Mutating an antibody Fv against a Planktothrix 2Fe-2S protein

The target is a 2Fe-2S iron-sulfur cluster-binding protein from Planktothrix.

Target sequence: MDLTSSDSEINSQNNTPEIPVKTATIVFAKSGKTITCTENELILDVAEREGIPIPSSCRSGNCGTCQQKLIEGQIQYNNNPDAAKDLEPGMILTCSAQAINTVVIDA

Starting Fv: VH: EVQLVESGGGLVQPGGSLRLSCSASGFDLSKYFMHWVRQVPGKGLVWISFTHPGGSGTAYADSVRGRFIISRDNAKNTLYLEMNNLRGEDTAVYYCARLYLIRLDWGQGTLVTVSS VL: DIQLTQSPDSLAVSLGERATINCKSSQSLTFSYNEKNFLNWYQQRPGQPPRLLIHWGSKRASGVPDRFSGSGFGTDFTLTITSLQAEDVAIYYCQQGLDDRPTFGQGTKLEIK

Computed backbone of the complex, before any changes:
């Protein structure tokens, strides 16, 4: 059984755990880095703190400068950018995308 | 359908003021960089200002900094350009533009003529 | 600021012939990790706003005829129009989309010879 550790912020005042924020893994295939993060983190933010160059401008998704290829895995968008529907197949908007479980980004 | 409609252009004397409006439809203005780009008749396109999607950041070309004020009213889905201390060199067609996937969607433009 | 210089400033081409317009950038518009070209081309017919022709250096916008094509890499980009038609009389602009402040080439006026 795979042990999944969570970086949840636990408030134990009621001995009732809050739902923890699930961990995620982002593989930046061209950079050769594998980063553990949380599912509520934006892929662009993770890339920037880890020194992985991804262009960005608006950070709302709709300007498109943050586009990257998603090689594998699933993402969700935190703000439902209008531009997501007009991307070429396999592209994601990293400035608005959150990783689900494990994703592989061509960056 | 995406539309941008500029209004408020006209004839004004040097030193005067005008306020341009750009009504947006078919999209939520609050989600986008919005730009003003102008074109002197017979000349090329020159960027003059933007406002950030979050509404907190603005930028201006040096030629208009301190005289022009870009703003937006997201509730009215409308972009504005307040133009003060107008000069003859400000005579141009003014375009409202939306930044979408590194490209611009353009309005029809509104002519501002500054003459004595 | 990223500066864009087009050449030529104007050209006249016979109907059915080929027109070539160049755009040179003061810095690379190609992002090395994904090789995206942050350059667009617009057509502006007399009395009209600009119309997108090419985005990402080489992708035709919806509704743009096959006779328009874009190419290039790094700092050097080209718009090619084959089988020139009367309706192609316009001014053509390149625009960089690498940062949040778009800049434009000075324009190239295309006329029928």
């Amino acid at each position: 059984m795979d042990l999944t550790s969570s970086d949840s912020e636990i408030n134990s005042q009621n001995n009732t755990p809050e739902i923890p924020v699930k961990t995620a893994t982002i593989v930046f295939a061209k950079s050769g880095k594998t980063i553990t993060c949380t599912e509520n983190e934006l892929i662009l933010d993770v890339a920037e703190r880890e020194g992985i160059p991804i262009p960005s401008s608006c950070r709302s998704g709709n300007c498109g400068t943050c586009q990257q290829k998603l090689i594998e895995g699933q993402i969700q968008y935190n703000n439902n950018p209008d531009a997501a529907k007009d991307l070429e197949p396999g592209m994601i908007l990293t400035c608005s995308a959150q990783a689900i479980n494990t994703v592989v980004i061509d960056a | 359908e995406v539309q941008l409609v500029e209004s408020g252009g006209g004839l004004v004397q040097p030193g005067g003021s005008l306020r341009l409006s750009c009504s947006a439809s078919g999209f939520d203005l609050s989600k986008y960089f919005m730009h003003w780009v102008r074109q002197v008749p017979g000349k090329g396109l020159v960027w003059i200002s933007f406002t950030h999607p979050g509404g907190s950041g603005t930028a201006y070309a040096d030629s208009v900094r301190g005289r022009f004020i870009i703003s937006r009213d997201n509730a009215k889905n409308t972009l504005y350009l307040e133009m003060n201390n107008l000069r003859g060199e400000d005579t141009a067609v003014y375009y409202c533009a939306r930044l979408y996937l590194i490209r611009l969607d353009w309005g029809q433009g509104t002519l501002v003529t500054v003459s004595s | 600021d990223i500066q864009l210089t087009q050449s030529p400033d104007s050209l006249a081409v016979s109907l059915g012939e080929r027109a070539t317009i160049n755009c040179k950038s003061s810095q690379s518009l190609t992002f090395s990790y994904n090789e995206k070209n942050f350059l667009n081309w617009y057509q502006q017919r007399p009395g009209q706003p600009p119309r997108l022709l090419i985005h990402w250096g080489s992708k035709r916008a919806s509704g743009v005829p096959d006779r328009f094509s874009g190419s290039g890499f790094g700092t050097d980009f080209t718009l090619t129009i084959t089988s020139l038609q009367a309706e192609d009389v316009a001014i053509y602009y390149c625009q960089q989309g690498l940062d949040d402040r778009p800049t434009f080439g000075q324009g190239t006026k295309l006329e029928i010879k």

All structures and binding effects here are computed estimates, and none has been tested experimentally.

The first trial is light K36Q in CDR-L1 (numbering runs sequentially along each chain). The original lysine only grazes target Met91. Consider what the swap does in the model: it tends to improve binding greatly. Light Gln36 hydrogen bonds to target Gln68 and to the backbone of target Gln67, and nearby light Asn34 also gains a hydrogen bond to target Gln68. An amide can both donate and accept hydrogen bonds, which probably suits this polar strand better than a long, charged side chain. This variant becomes the incumbent, the best design so far and the base for the next trial.

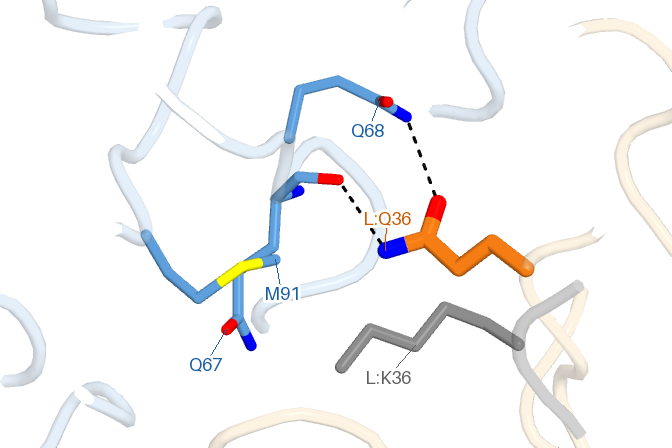
Light K36Q near target Gln67, Gln68 and Met91, with the old side chain in gray, the new one in orange and target residues in blue. Here and below, any dashes link polar atoms that lie close in one sampled model; some don't hold up in repeat predictions, and the text doesn't count them.

Trial 2 combines heavy Y100A and L101P in CDR-H3. Both original residues rest against target Ala83 and Asp86. The tyrosine also hydrogen bonds to that aspartate, while the leucine's backbone pairs with the backbone of target Asn62 and Cys63. Binding-wise, the variant is predicted to be badly impaired, and it is dropped. No reliable complex emerges, so there are no new contacts to read. Proline lacks a backbone NH and alanine removes most of a side chain, so either could be responsible.

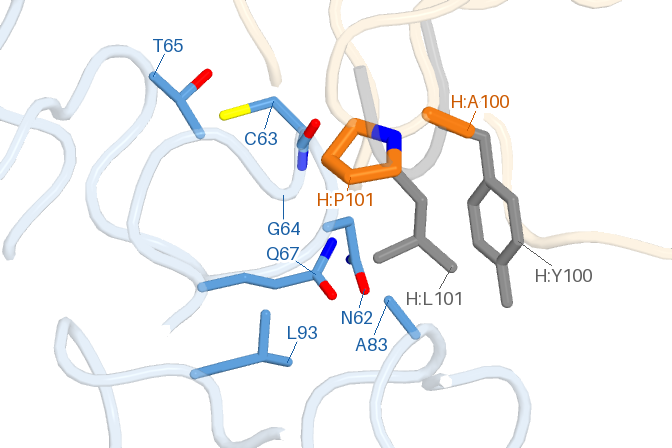
Heavy Y100A and L101P laid onto the incumbent's pose, near target Asn62, Cys63 and Ala83.

Trial 3 pairs heavy Y32W in CDR-H1 with heavy Y100D. Heavy Tyr32 lies against target Asn62 and Asp82, hydrogen bonding to the latter, and heavy Tyr100 contacts target Ala83 and Asp86. Relative to the incumbent, predicted binding deteriorates sharply. The model cannot place this variant with confidence. An aspartate facing an acidic helix is plausibly repelled, though the bulkier tryptophan may also contribute.

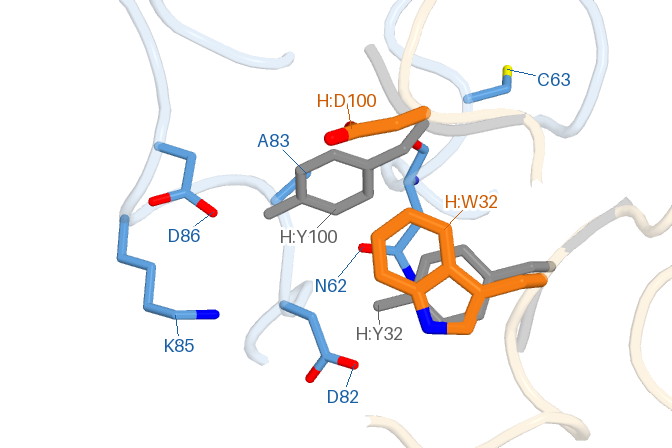
Heavy Y32W and Y100D laid onto the incumbent's pose, near target Asn62, Asp82 and Asp86.

Trial 4 makes heavy L101Y along with light F31L and Y33R in CDR-L1. Heavy Leu101 supplies the backbone pairing with target Asn62 and Cys63. Light Phe31 covers target Pro53, Ile54, Pro55 and Gln68, and light Tyr33 touches target Lys30, Ser31, Pro53 and Ala107. If the binder takes on all three, its engagement is expected to be severely impaired. The binding geometry is too uncertain to interpret. Crowding by the new tyrosine and repulsion between the arginine and target Lys30 are both possible.

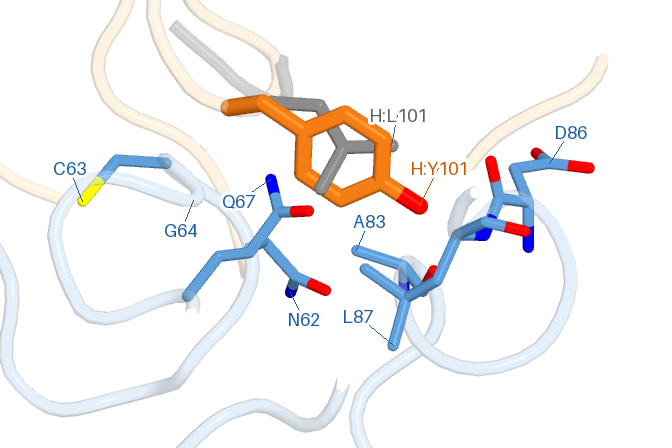
Heavy L101Y laid onto the incumbent's pose, near target Asn62, Cys63, Ala83 and Asp86.

Trial 5 is light Y33H alone, replacing the tyrosine that sits against target Lys30, Ser31, Pro53 and Ala107. What this does to modelled binding is weaken it, so the tyrosine stays. Histidine keeps those neighbors and adds a hydrogen bond to target Ser31. However, light Asn34 loses its bond to the backbone of target Asp106, and light Leu98 leaves target Pro55. The smaller ring may support the surrounding contacts less well.

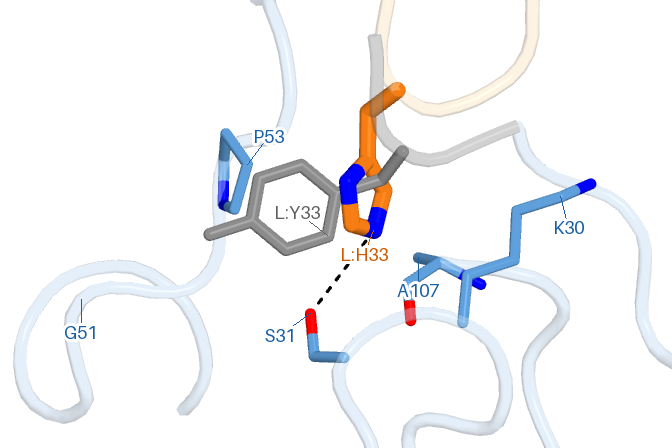
Light Y33H beside target Lys30, Ser31, Pro53 and Ala107.

Trial 6 combines heavy T58F in CDR-H2, light Q36S and the framework mutation light H55K. Of the original residues, only light Gln36 steadily contacts the target, at Gln67 and Gln68. The status of this trio is predicted affinity much diminished versus the incumbent. Light Lys55 forms a salt bridge with target Glu88, heavy Phe58 finds no lasting partner, and light Ser36 merely brushes target Met91. Serine is probably too short to make the glutamine's hydrogen bonds. That agrees with the first trial, although the mutation is not isolated here.

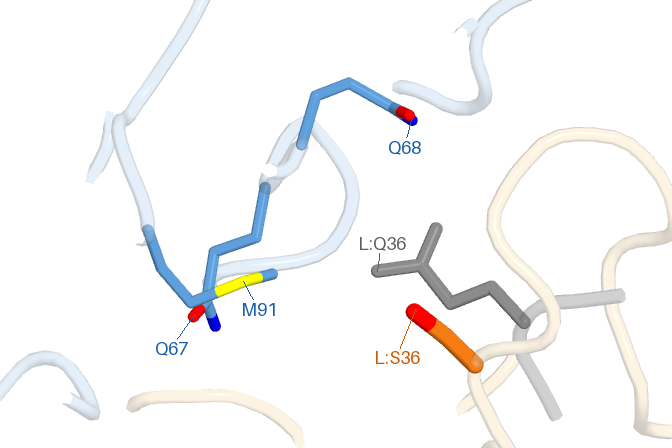
Light Q36S beside target Gln67, Gln68 and Met91.

Trial 7 joins heavy I102Y in CDR-H3 to light F38G in CDR-L1. The isoleucine makes a backbone hydrogen bond with target Cys63 and leans on target Gly64, while the phenylalanine contacts target Pro55 and Thr65. Taken together, these mutations tend to worsen computed binding greatly. Heavy Tyr102 adds hydrogen bonds to the backbone of target Gly64 and Thr65, but light Gly38 holds no steady contact. The whole pose shifts, and heavy Leu101 loses its backbone bond to target Cys63. Added bulk in one place, a gap in another, or both may unseat the Fv.

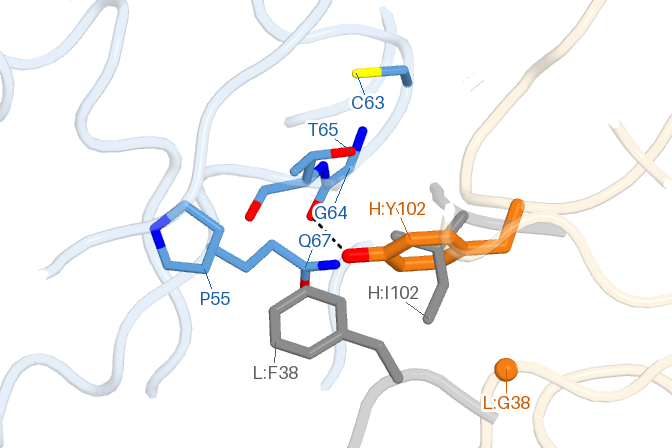
Heavy I102Y and light F38G around target Pro55, Cys63, Gly64 and Thr65.

Trial 8 is heavy F33T in CDR-H1, where the ring rests on target Ser57 and Cys58. Binding-wise, the variant is predicted to be essentially unchanged, and the incumbent stays. Threonine hardly reaches target Cys58, but heavy His52 now settles against that residue and may compensate. The ring appears dispensable in this background.

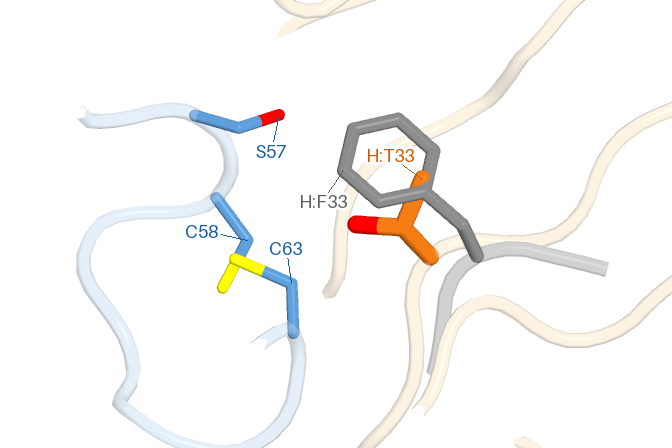
Heavy F33T beside target Ser57, Cys58 and Cys63.

Trial 9 makes heavy Y100R and I102T. The tyrosine contacts target Ala83 and Asp86, and the isoleucine contacts target Cys63 and Gly64. Relative to the incumbent, predicted binding improves, and both mutations are carried forward. Heavy Arg100 forms a salt bridge with target Asp86, while heavy Thr102 preserves the isoleucine's backbone bond and packing. Heavy Lys31 trades its salt bridge with target Asp82 for a packing contact. A positive charge plausibly suits the acidic helix, but this trial cannot divide the credit between the two mutations.

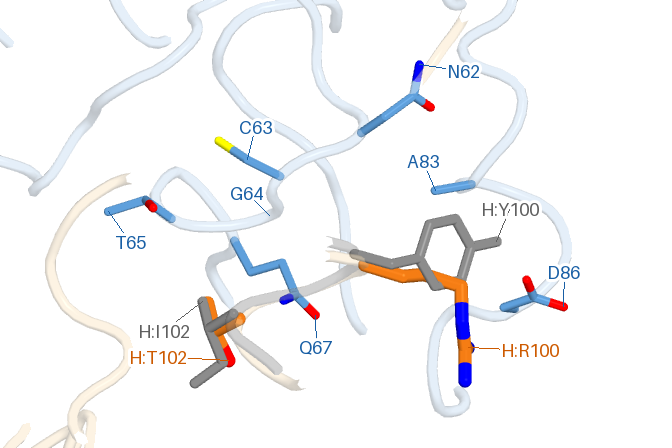
Heavy Y100R and I102T near target Cys63, Gly64, Ala83 and Asp86.

Trial 10 combines heavy L99F in CDR-H3, light F31L and light D99S in CDR-L3. Heavy Leu99 sits on target Cys63, light Phe31 spans target Pro53 to Pro55 plus Gln68, and light Asp99 just grazes target Ser57. If the binder takes on this set, its engagement is predicted to be heavily impaired, so none is kept. Heavy Phe99 touches target Cys63 and Thr65, light Leu31 retains only target Pro55, and light Ser99 remains peripheral. Heavy Tyr32 also loses its packing against target Asp82 and Ala83. Reduced light-chain coverage and extra bulk in CDR-H3 could both matter.

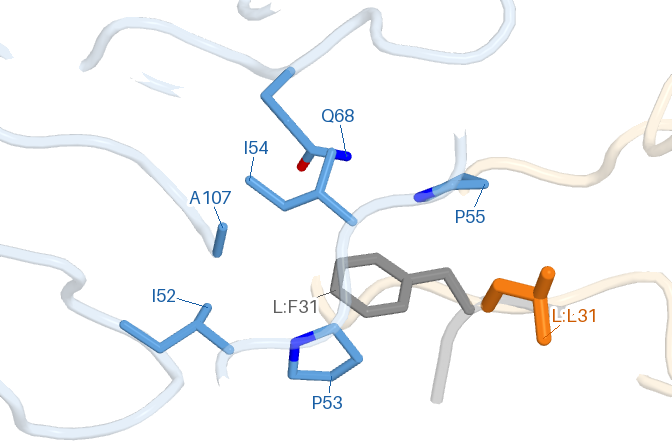
Light F31L, from the triple mutant, beside target Pro53, Ile54, Pro55 and Gln68.

Trial 11 is light F31L by itself, again removing the ring from target Pro53, Ile54, Pro55 and Gln68. What it does to predicted binding is weaken it, though less than the previous trio did. Leucine reaches only target Pro55, so it probably covers this proline-rich loop less effectively than a flat ring. The incumbent stands.

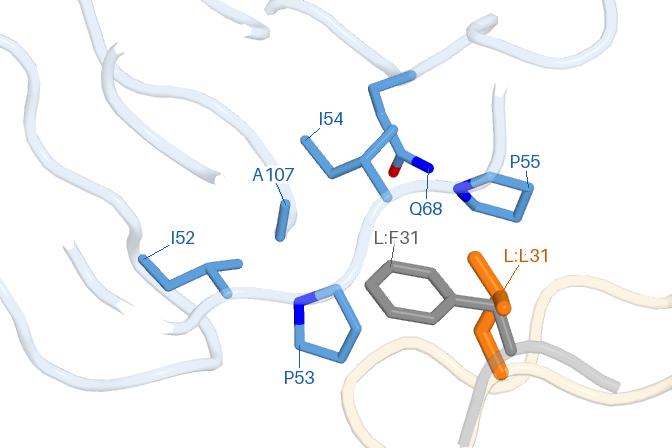
Light F31L as a single mutation beside target Pro53, Ile54, Pro55 and Gln68.

Trial 12 is heavy T102S. The threonine bonds backbone to backbone with target Cys63 and nestles against target Gly64. Here the computed affinity is greatly diminished versus the incumbent. Serine keeps the backbone bond but loses the packing, and heavy Lys31 and Tyr32 no longer pack against target Asp82. The two side chains differ by just a methyl group, which likely helps seat CDR-H3.

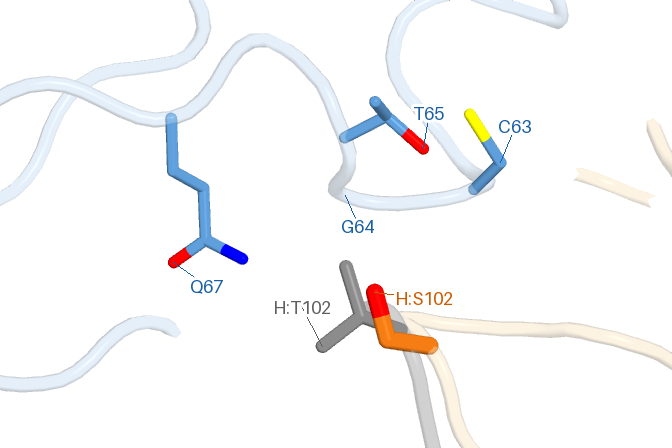
Heavy T102S beside target Cys63, Gly64 and Thr65.

Trial 13 pairs heavy F33T with heavy L99F, whose original side chains touch target Cys58 and Cys63 respectively. Consider this pair in the model, where it tends to make binding much worse. Heavy Thr33 scarcely meets target Cys58, heavy Phe99 still contacts target Cys63, and heavy Tyr32 loses its hold on target Asp82 and Ala83. Suspicion falls on L99F, since F33T was neutral earlier and trial 10 showed a similar disturbance. However, the background has changed since F33T was tried alone.

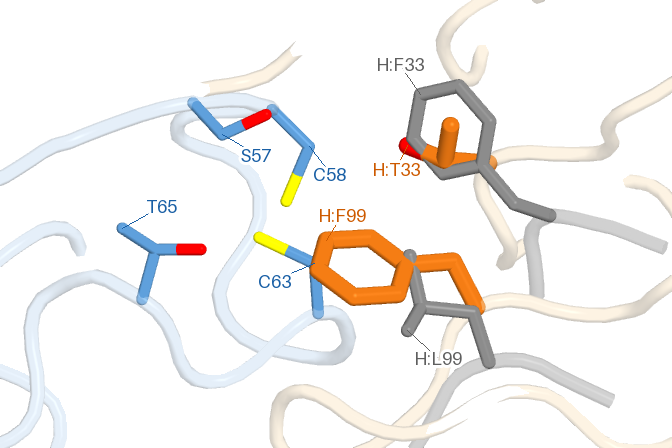
Heavy F33T and L99F near target Ser57, Cys58, Cys63 and Thr65.

Trial 14 is heavy F33K, replacing the ring that rests on target Cys58. Binding-wise, the modelled variant is impaired and is set aside. Lysine hydrogen bonds to target Ser57 but gives up the contact with the cysteine. Because threonine was tolerated with little packing, the likelier cost is partly burying a charge without an acidic partner.

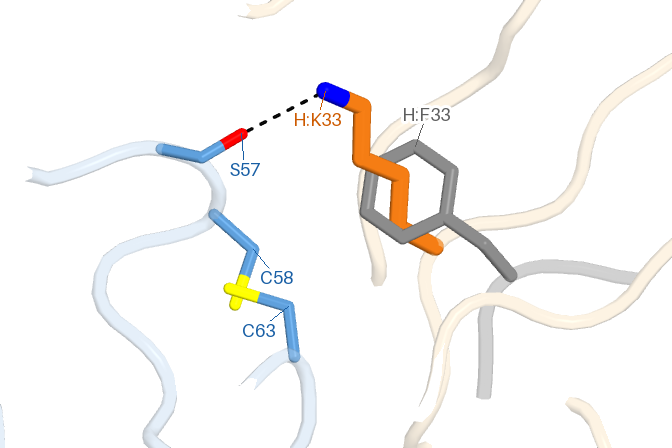
Heavy F33K beside target Ser57, Cys58 and Cys63.

Trial 15 combines light F31L with light G97I and P102L, the latter two in CDR-L3. The phenylalanine covers target Pro53 to Pro55 and Gln68, the glycine skims target Thr65, and the proline has no steady target contact. Relative to the incumbent, predicted binding improves, and all three are carried forward. Light Leu31 again reaches only target Pro55, light Ile97 remains marginal, and light Leu102 makes no lasting contact, so their own contacts do not explain the gain. Elsewhere, heavy Phe33 picks up target Ser57 and Cys63. Since F31L alone was unfavorable, one or both CDR-L3 mutations probably help indirectly, perhaps through loop shape or the fit between the chains.

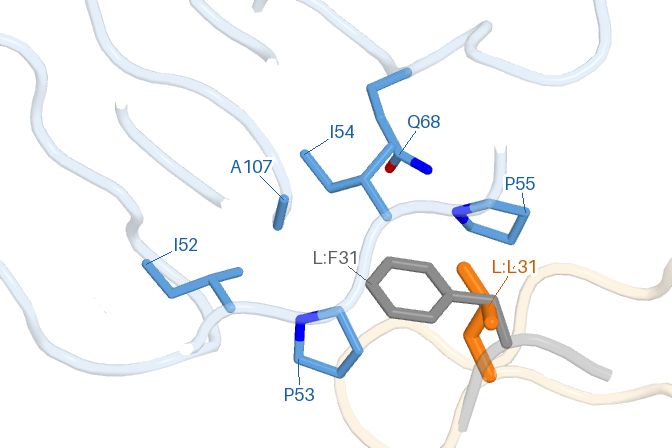
Light F31L beside target Ile52, Pro53, Ile54, Pro55 and Gln68.

Trial 16 is the reversion heavy T102I, at the threonine that contacts target Cys63 and Gly64. If the binder takes isoleucine back, its engagement is expected to be impaired, so threonine stays. Isoleucine makes the same local contacts, though heavy Phe33 loses target Cys63. Read alongside the serine result, this suggests the site prefers a branched side chain that is also small and somewhat polar.

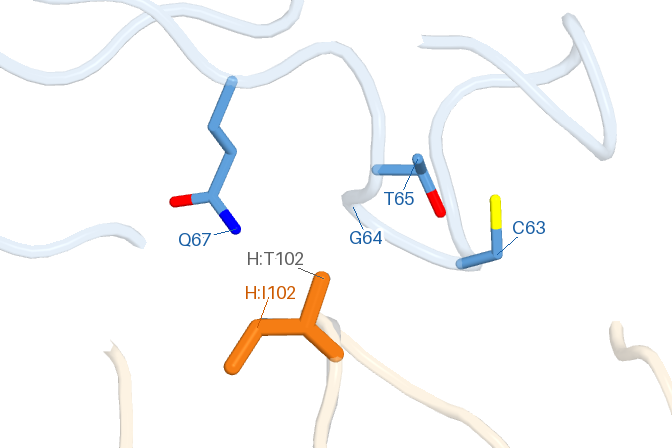
Heavy T102I beside target Cys63, Gly64, Thr65 and Gln67.

Trial 17 makes light N34D, Q36F and D100Y. The asparagine hydrogen bonds to target Gln68 and the backbone of target Asp106, the glutamine to target Gln67 and Gln68, and the CDR-L3 aspartate to target Ser57. What these mutations do to predicted binding is weaken it drastically, and no dependable pose results. Disrupted hydrogen bonding is a reasonable guess, as is the new negative charge near target Asp106, but no single mutation can be blamed.

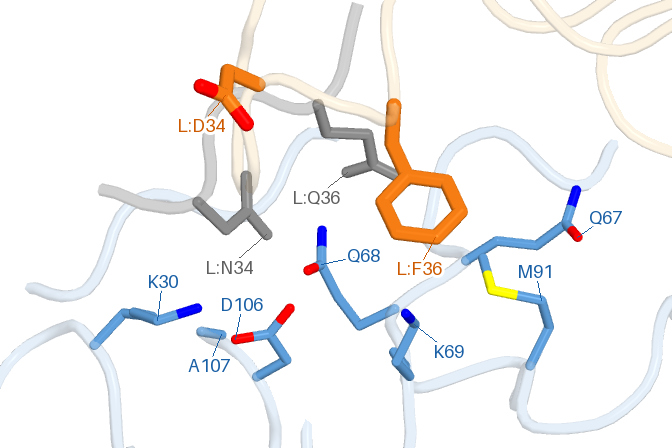
Light N34D and Q36F laid onto the incumbent's pose, near target Gln67, Gln68 and Asp106.

The best design overall is the one from trial 15, carrying heavy Y100R and I102T with light F31L, K36Q, G97I and P102L. It is predicted to bind far better than the starting Fv, and its interface is modelled with confidence.

Final Fv: VH: EVQLVESGGGLVQPGGSLRLSCSASGFDLSKYFMHWVRQVPGKGLVWISFTHPGGSGTAYADSVRGRFIISRDNAKNTLYLEMNNLRGEDTAVYYCARLRLTRLDWGQGTLVTVSS VL: DIQLTQSPDSLAVSLGERATINCKSSQSLTLSYNEQNFLNWYQQRPGQPPRLLIHWGSKRASGVPDRFSGSGFGTDFTLTITSLQAEDVAIYYCQQILDDRLTFGQGTKLEIK

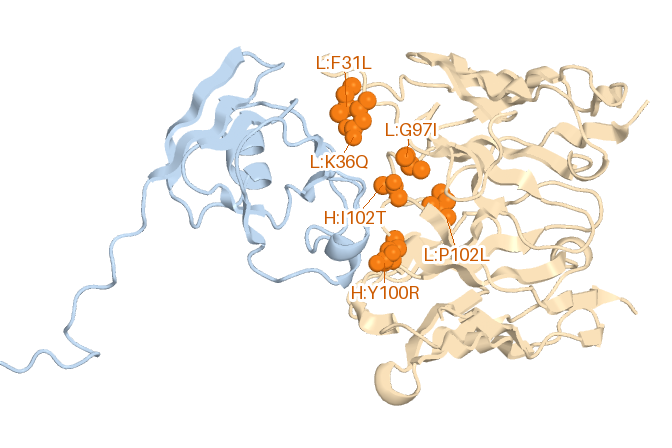
The final complex, with the target in pale blue, the binder in pale orange and side chains that differ from the start as orange spheres.

For this target, the predictions favor a CDR-H3 whose backbone at heavy 101 and 102 pairs with the target's Asn62 and Cys63 loop. Threonine is preferred at heavy 102 over both serine and isoleucine. Leucine is the safest choice at heavy 99 and 101, though its replacements were only tried in combinations. The acidic helix carrying target Asp82 and Asp86 appears well matched by positive side chains, here heavy Lys31 and Arg100. Heavy 33 accepts phenylalanine or, in one background, threonine.

On the light chain, the predictions most clearly favor glutamine at 36, which works alongside light Asn34 to offer neutral amides to the target's Gln67 and Gln68 strand. Tyrosine is preferred over histidine at light 33, against target Pro53. Light 31, 38 and 98 supply hydrophobic cover for target Pro55, with leucine at light 31 coming out ahead only in the company of light G97I and P102L. Light Lys59 and Asp100 add polar contacts to target Glu88 and Ser57 respectively.

The models argue against lysine at heavy 33. With less certainty, because the mutations came in groups, they also disfavor an acid at heavy 100, proline at heavy 101, aromatic bulk at heavy 99, 101 or 102, and stripping the ring from light 38. An added hydrogen bond or salt bridge often fails to improve predicted binding when existing contacts are lost along the way.